The target was the ribosomal silencing factor RsfS from Pseudomonadota, a protein that binds the large ribosomal subunit and hinders its joining with the small one; the sequence shown may be a single domain of it. The target sequence was: MTNLSQAQQSVASPPPSASDLQLAEAGKLHALVMQSLDDDQAQEVVSIPLAGKSNIADFMVIASGRSTRQVASMAQKLAERIKEAGGSARIEGLTNADWVLIDAGDVIVHLFRPEVRSFYNLERMWAFGDAPEAPNA
The binder was a nanobody of 116 residues, numbered sequentially along the chain rather than by an antibody scheme. The starting sequence was: QVQLVESGGGLVRTGGSLRLSCAASGSISSLSIMKWYRQAPGLQREWIATILSERLIRYASSVEGRFTGSRENEETVYLYLNNLEPEDTAVYYCEVVGGRYGRRYWGQGTQVTVSS

Backbone model:
């Protein structure tokens, strides 16, 4: 049996840096987002880490809902749960609720009706340096 | 259905600045992707910026640091062109991608001319 006093001494770590605390908080926010979408039965949930690709957020999460009502409900519940946990969230697109953006700072969430999701191809936007095809007039 | 009007172009000297605007009229969804492109004579159209929201904006590497996009609301975006060079001479176009079917709409463009 090992000496517990040596284990206690080896457990003392330097305090985390501000950057370490930001990453831990982003991980907690991301987990809350994924749990909220799972609780509300979101479909085809995709989580894309943005480290090394973009500095606007740590994660981009894309998911679908079965109806505009479900999309709107998932968005509002997500924002409420984030605020209850001490975070902030801004919602755009609730009027039509066929595509809703929830900007939670470190995590960006896009909720779609499935048919709308296929037309926007937002997964390509997160590919840093990847420009959408220019359409003809 | 949707009409886009670019404005703010003009003739400026090297080192000058301009503000371009793009206003959408007509029926679009409350959330849309607005983009800036430019096309110089004899060249292919070049993507400049993508503006999704007030905060979510991406730039082409050729203009990052000199051009700044902003979104005033769902229907209006700006492009601030700073430290202009003759190579920035082009027609600048706005595109919106929006609505239930992700339809693409283009404006007719606004001319930017940068003199030496």
């Amino acid at each position: 049996m090992t000496n517990l006093s040596q284990a206690q001494q080896s457990v003392a770590s330097p305090p985390p840096s501000a950057s370490d605390l930001q990453l831990a908080e982003a991980g907690k926010l991301h987990a809350l987002v994924m749990q909220s979408l799972d609780d509300d039965q979101a479909q085809e949930v995709v989580s894309i880490p943005l480290a090394g690709k973009s500095n606007i957020a740590d994660f981009m999460v894309i998911a679908s809902g079965r109806s505009t009502r479900q999309v709107a409900s998932m968005a509002q519940k997500l924002a409420e749960r984030i605020k209850e946990a001490g975070g902030s969230a801004r919602i755009e697109g609730l009027t039509n609720a066929d595509w809703v953006l929830i900007d939670a700072g470190d995590v960006i969430v896009h909720l779609f009706r499935p048919e709308v999701r296929s037309f926007y191809n937002l997964e390509r936007m997160w590919a840093f340096g990847d420009a959408p095809e220019a359409p003809n007039a | 259905q949707v009409q886009l009007v670019e404005s703010g172009g003009g003739l400026v000297r090297t080192g000058g600045s301009l503000r371009l605007s793009c206003a959408a009229s007509g029926s679009i969804s409350s959330l849309s992707i607005m983009k800036w492109y430019r096309q110089a004579p004899g060249l292919q159209r070049e993507w400049i910026a993508t503006i999704l929201s007030e905060r979510l904006i991406r730039y082409a590497s050729s203009v990052e640091g000199r051009f700044t996009g902003s979104r005033e609301n769902e229907e209006t975006v700006y492009l601030y062109l700073n430290n202009l060079e003759p190579e920035d001479t082009a027609v600048y176009y706005c595109e919106v991608v929006g609505g239930r079917y992700g339809r693409r709409y283009w404006g007719q463009g606004t001319q930017v001319t940068v003199s030496s």

Both the structures and the binding outcomes described here were computed from models of the complex, not measured.

The site combined strand residues (E92, W99, L101, D103, I108), helix residues (E115, F119, Y120, M125, W126) and neighboring loops that included I56 and G105. It was a greasy, aromatic surface edged with acids. In the starting model, the binder's CDR1 placed L31 and I33 against target W99, with L31 also reaching E92 and L101 and I33 reaching Y120. From CDR2, L52 met W99, L56 sat among I56, L101 and I108, and R55 paired with D103 while hydrogen-bonding to the backbone of I56 and G105. From CDR3, V97 and Y101 covered Y120 and F119, the backbone of G99 hydrogen-bonded to Y120, and R100 formed a salt bridge with E115.

The first trial made the replacement G102E in CDR3. The variant's affinity probably sank below that of the parent sequence, which was kept. Glycine 102 had made only slight contact with target F119 and Y120. Glutamate gained packing against F119, but its negative charge lay close to that of D98, and this repulsion may have contributed to the loss. The modelled pose also shifted.

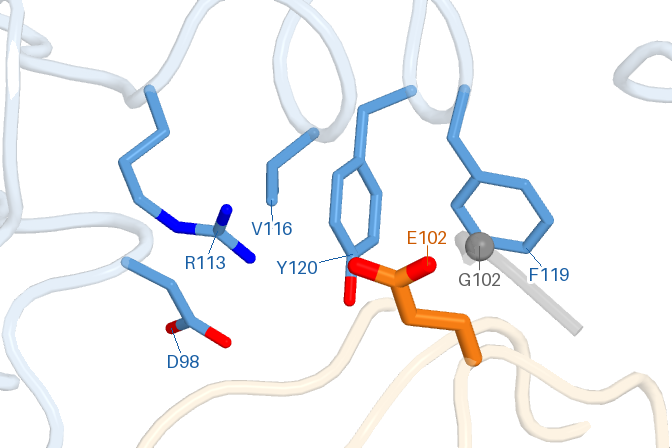
Close-up of G102E near target residues D98, F119 and Y120, with the old side chain in gray, the new one in orange and the target's residues in blue. Dashes in these pictures mark polar contacts in a single prediction; the discussion ignores those that don't recur across predictions.

The second trial made the replacement L56M in CDR2. The predicted binding call was a large loss, and L56 was retained. This leucine had filled a hydrophobic pocket formed by target I56, L101 and I108. Methionine is also hydrophobic but longer and more flexible, so a poorer fit is a plausible reason; the variant's pose was too uncertain to show which contacts survived.

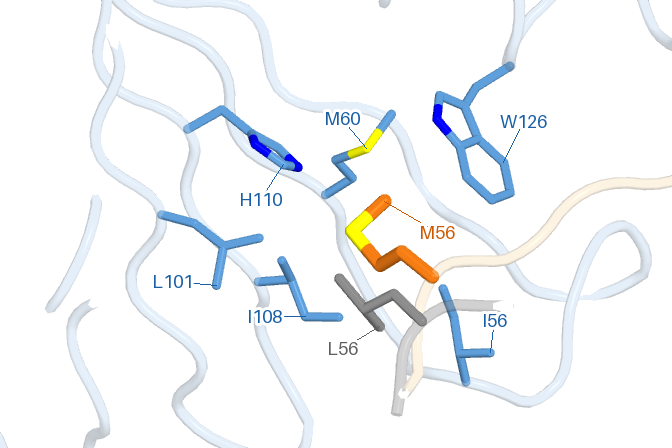
Close-up of L56M near target residues I56, L101 and I108.

The third trial made the replacement L52Y, also in CDR2. Predicted engagement of the target waned markedly, and the parent sequence stood. Leucine 52 had rested on target W99. Tyrosine could in principle have stacked on that tryptophan, but it is bulkier and carries a polar hydroxyl, which may have suited this spot poorly. No reliable pose was available to test the idea.

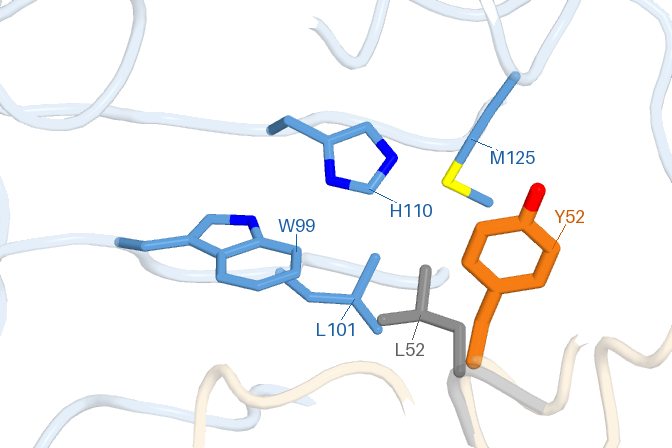
Close-up of L52Y, laid onto the earlier design's pose, near target residues W99 and L101.

The fourth trial combined S32Y in CDR1 with G102I in CDR3. One would have expected this variant to bind the target more weakly than the parent sequence, and neither replacement was kept. Residue 32 touched target W99 only lightly, before and after. Isoleucine 102 gained packing on V116, F119 and Y120, yet the backbone hydrogen bond from binder G99 to Y120 disappeared. Losing that polar contact may have outweighed the added hydrophobic surface, though the pair cannot be separated.

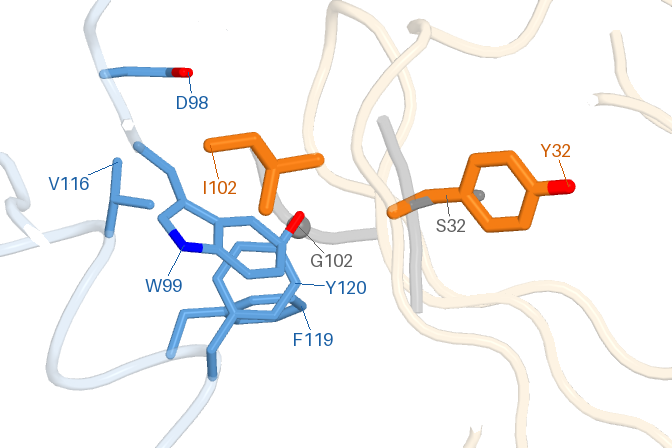
Close-up of S32Y and G102I, with the old binder laid onto the new pose, near target residues W99, V116, F119 and Y120.

The fifth trial made the replacement G98S in CDR3. The variant's affinity probably rose above that of the parent sequence, and S98 was carried forward. Contact with target Y120 was slight with either residue, so the local change explained little. Elsewhere, binder R104 gained a salt bridge with target E133, which may have helped, although its importance was uncertain.

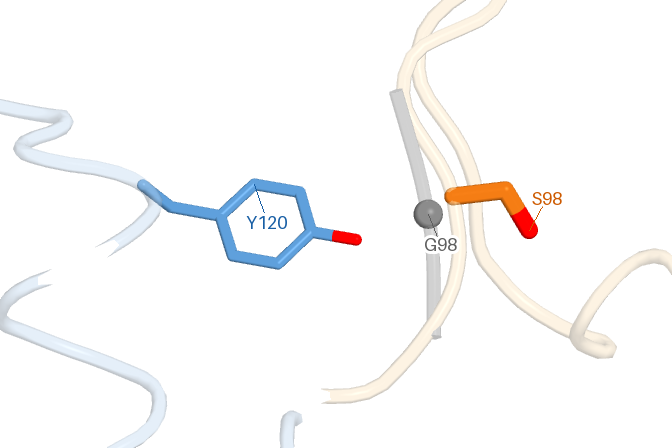
Close-up of G98S near target residue Y120.

The sixth trial made the replacement R55N in CDR2, now in the S98 background. The predicted call was a large loss, and R55 stayed. The arginine side chain had joined a salt bridge to target D103 with hydrogen bonds to the backbone of I56 and G105. Asparagine is shorter and uncharged, so it could not have kept the salt bridge, a likely reason for the decline even though the new pose was unreliable.

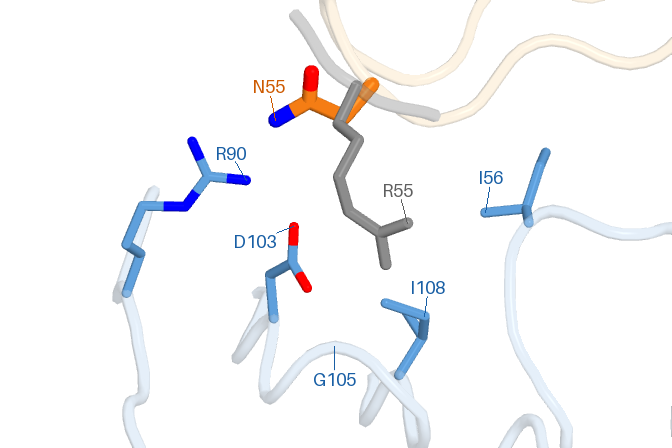
Close-up of R55N near target residues I56, D103 and G105.

The seventh trial combined S98T and G102T in CDR3. Engagement of the target was predicted to wane severely, and the parent sequence kept S98 and G102. Both positions had touched the target only lightly, S98 at Y120 and G102 at F119 and Y120. Threonine added bulk at each, which may have been poorly tolerated, but the model gave no dependable contacts and could not assign the loss to either replacement.

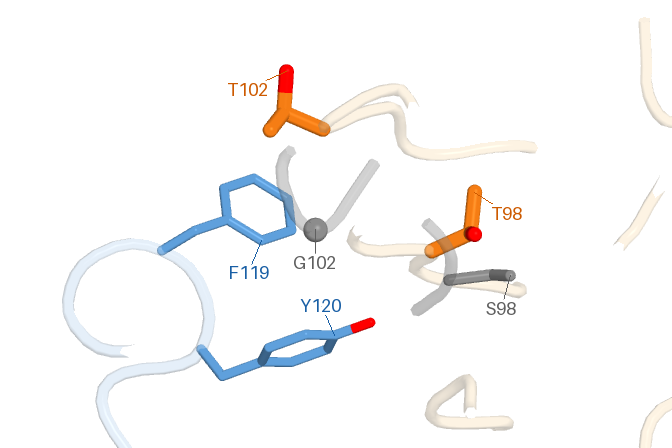
Close-up of S98T and G102T near target residues F119 and Y120.

The eighth trial made the replacement S53G in CDR2. One would have expected the variant to bind the target far more weakly than the parent sequence, so S53 remained. Serine had grazed target E92 and L101; glycine kept only the light touch on E92. Around it, binder L31 lost its packing on E92 and G93, L56 lost L101, and binder E54 came near E92, a pairing of like charges that may have added to the penalty.

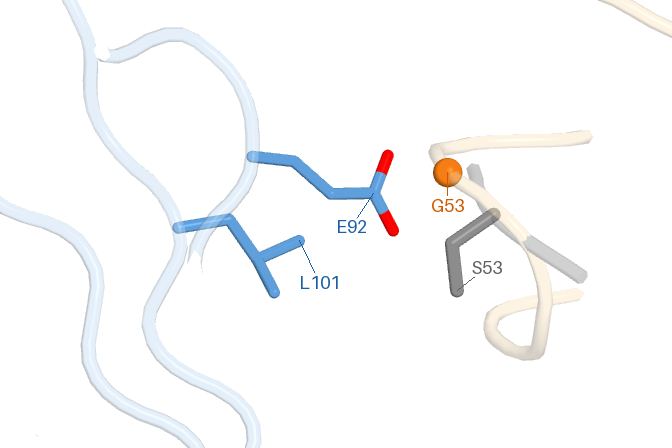
Close-up of S53G near target residues E92 and L101.

The ninth trial made the replacement R100T in CDR3. The variant's affinity probably sank below that of the parent sequence, and R100 was retained. Arginine had formed a salt bridge with target E115, whereas threonine hydrogen-bonded to D98 instead. One uncharged hydrogen bond may not have made up for the lost pairing of opposite charges. Binder L56 also gave up L101 while gaining W126.

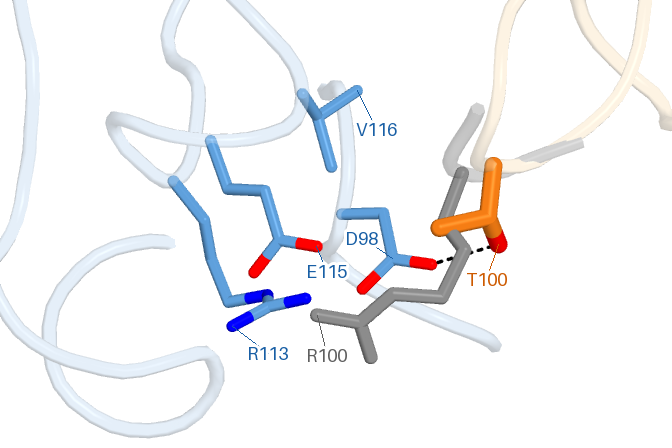
Close-up of R100T near target residues D98 and E115.

The tenth trial made the replacement G99I in CDR3. The predicted binding call was a large loss, and G99 was kept. Glycine's backbone had hydrogen-bonded to target Y120. Isoleucine brought a bulky side chain to a position that had carried none, and crowding is a reasonable inference, though no trustworthy pose showed it.

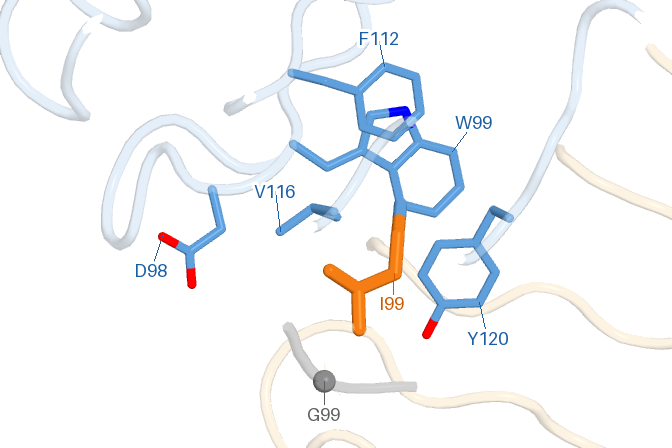
Close-up of G99I near target residues V116 and Y120.

The eleventh trial combined R55E in CDR2 with G102V in CDR3. Predicted engagement fell steeply, and the parent sequence was unchanged. At position 55, glutamate replaced the positive partner of target D103 with a negative charge, so repulsion probably contributed. Valine 102 sat where glycine had only brushed F119 and Y120; its share of the loss could not be isolated, and the pose was unreliable.

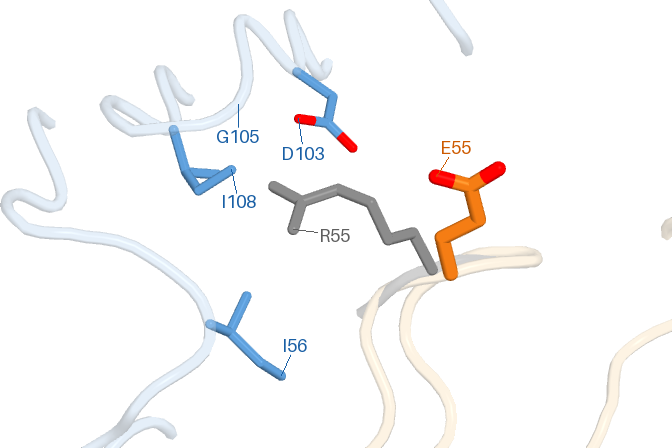
Close-up of R55E, laid onto the earlier design's pose, near target residues I56, D103 and G105.

The twelfth trial made the replacement R58L in CDR2. One would have expected weaker binding than that of the parent sequence, and R58 stayed. Arginine had packed on target W126; leucine packed on both W126 and M125. The contacts at this position therefore did not explain the result. Nearby, binder L56 lost L101 but gained M60 and W126.

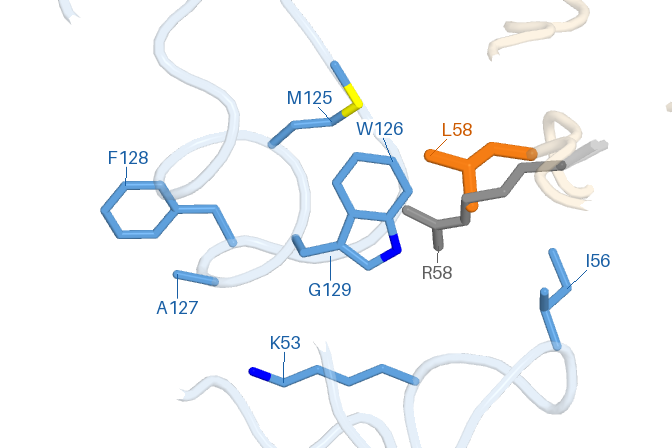
Close-up of R58L near target residues M125 and W126.

The thirteenth trial combined S53F in CDR2 with R100M in CDR3. The variant's affinity probably dropped far below that of the parent sequence, and neither replacement was adopted. Serine 53 had lightly touched target E92 and L101, and R100 had paired with E115. Methionine has no charge with which to keep that salt bridge, a probable factor, but large, aromatic F53 may have contributed as well. The pose was too uncertain to decide.

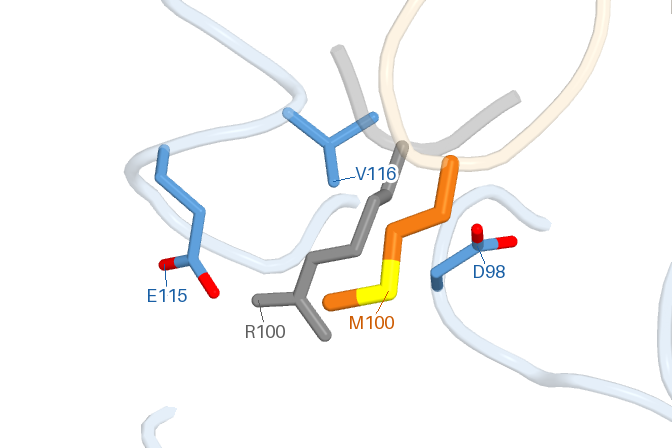
Close-up of R100M near target residues D98 and E115.

The fourteenth trial combined G99A and Y101A in CDR3. The predicted call was a loss, and both original residues were kept. Alanine 99 preserved the backbone hydrogen bond to target Y120 and added packing on V116, F119 and Y120. Alanine 101, however, lost the tyrosine's contact with F119, and the salt bridge between binder R100 and target E115 also vanished. Those losses may have outweighed the gains, without showing which replacement was responsible.

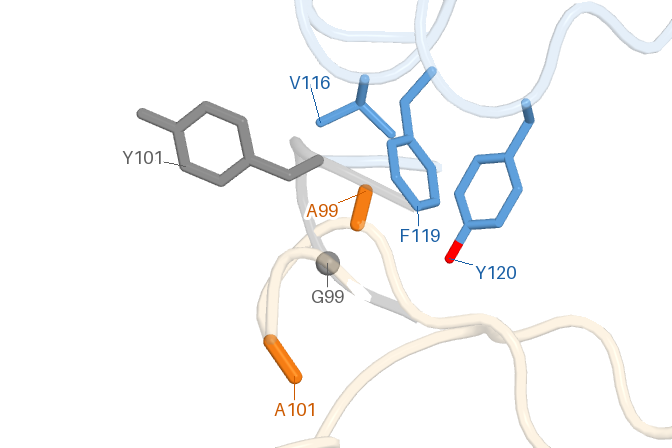
Close-up of G99A and Y101A, with the old binder laid onto the new pose, near target residues V116, F119 and Y120.

The fifteenth trial combined S53T in CDR2 with R104H in CDR3. Engagement of the target was predicted to intensify, and both replacements entered the parent sequence. Threonine touched target E92 and L101 as lightly as serine had. Histidine 104 made no steady contact, so the salt bridge from R104 to E133 was gone, which suggests that it was not essential. The direct contacts did not explain the gain, and neither replacement could be credited alone.

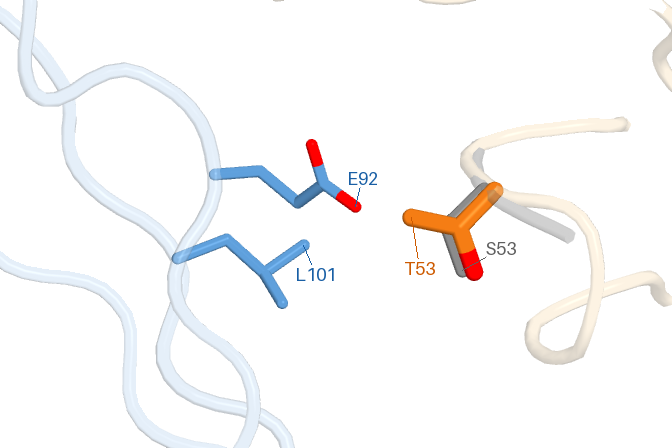
Close-up of S53T near target residues E92 and L101.

The best design overall carried G98S, S53T and R104H, and was predicted to bind far better than the starting sequence: QVQLVESGGGLVRTGGSLRLSCAASGSISSLSIMKWYRQAPGLQREWIATILTERLIRYASSVEGRFTGSRENEETVYLYLNNLEPEDTAVYYCEVVSGRYGRHYWGQGTQVTVSS

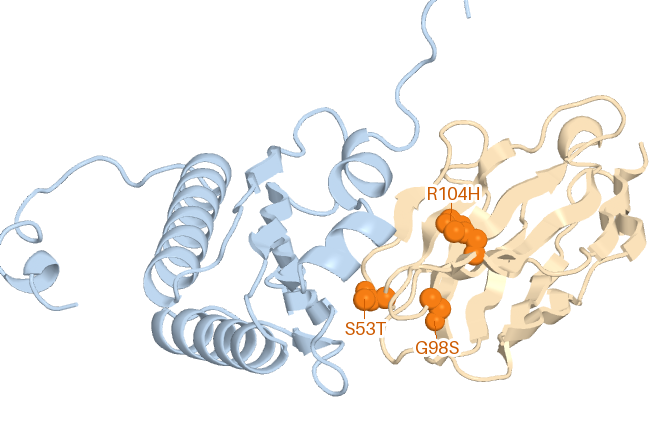
The whole final complex, with the target in pale blue, the binder in pale orange and the side chains that differ from the start as orange spheres.

The model of this interface was only moderately confident. Within that limit, the predictions favored a binder that set hydrophobic side chains against the target's greasy center and positive charges against its acidic edge. Leucines at 52 and 56 served W99, L101 and I108, and even tyrosine at 52 or methionine at 56 was costly. L31, I33 and V97 made further hydrophobic contacts but were never varied. Arginine was favored at 55, facing D103, and at 100, facing E115; R58 was also better kept, for reasons the contacts left unclear. At 99, glycine was favored over bulky isoleucine, while alanine was tested only alongside the loss of Y101. Glycine at 102 was best left alone: glutamate was unfavorable there by itself, and isoleucine, threonine and valine each appeared only in losing combinations. Small hydroxyl residues were favored at 98 and 53, serine at the first and threonine at the second, though the case for T53 rested on a paired change. The features to avoid were negative charge near D98 or D103, lost arginines at the acidic edge, and added bulk in the glycine-rich part of CDR3. Extra contacts alone were a poor guide, since several variants gained packing and were still predicted to bind more weakly.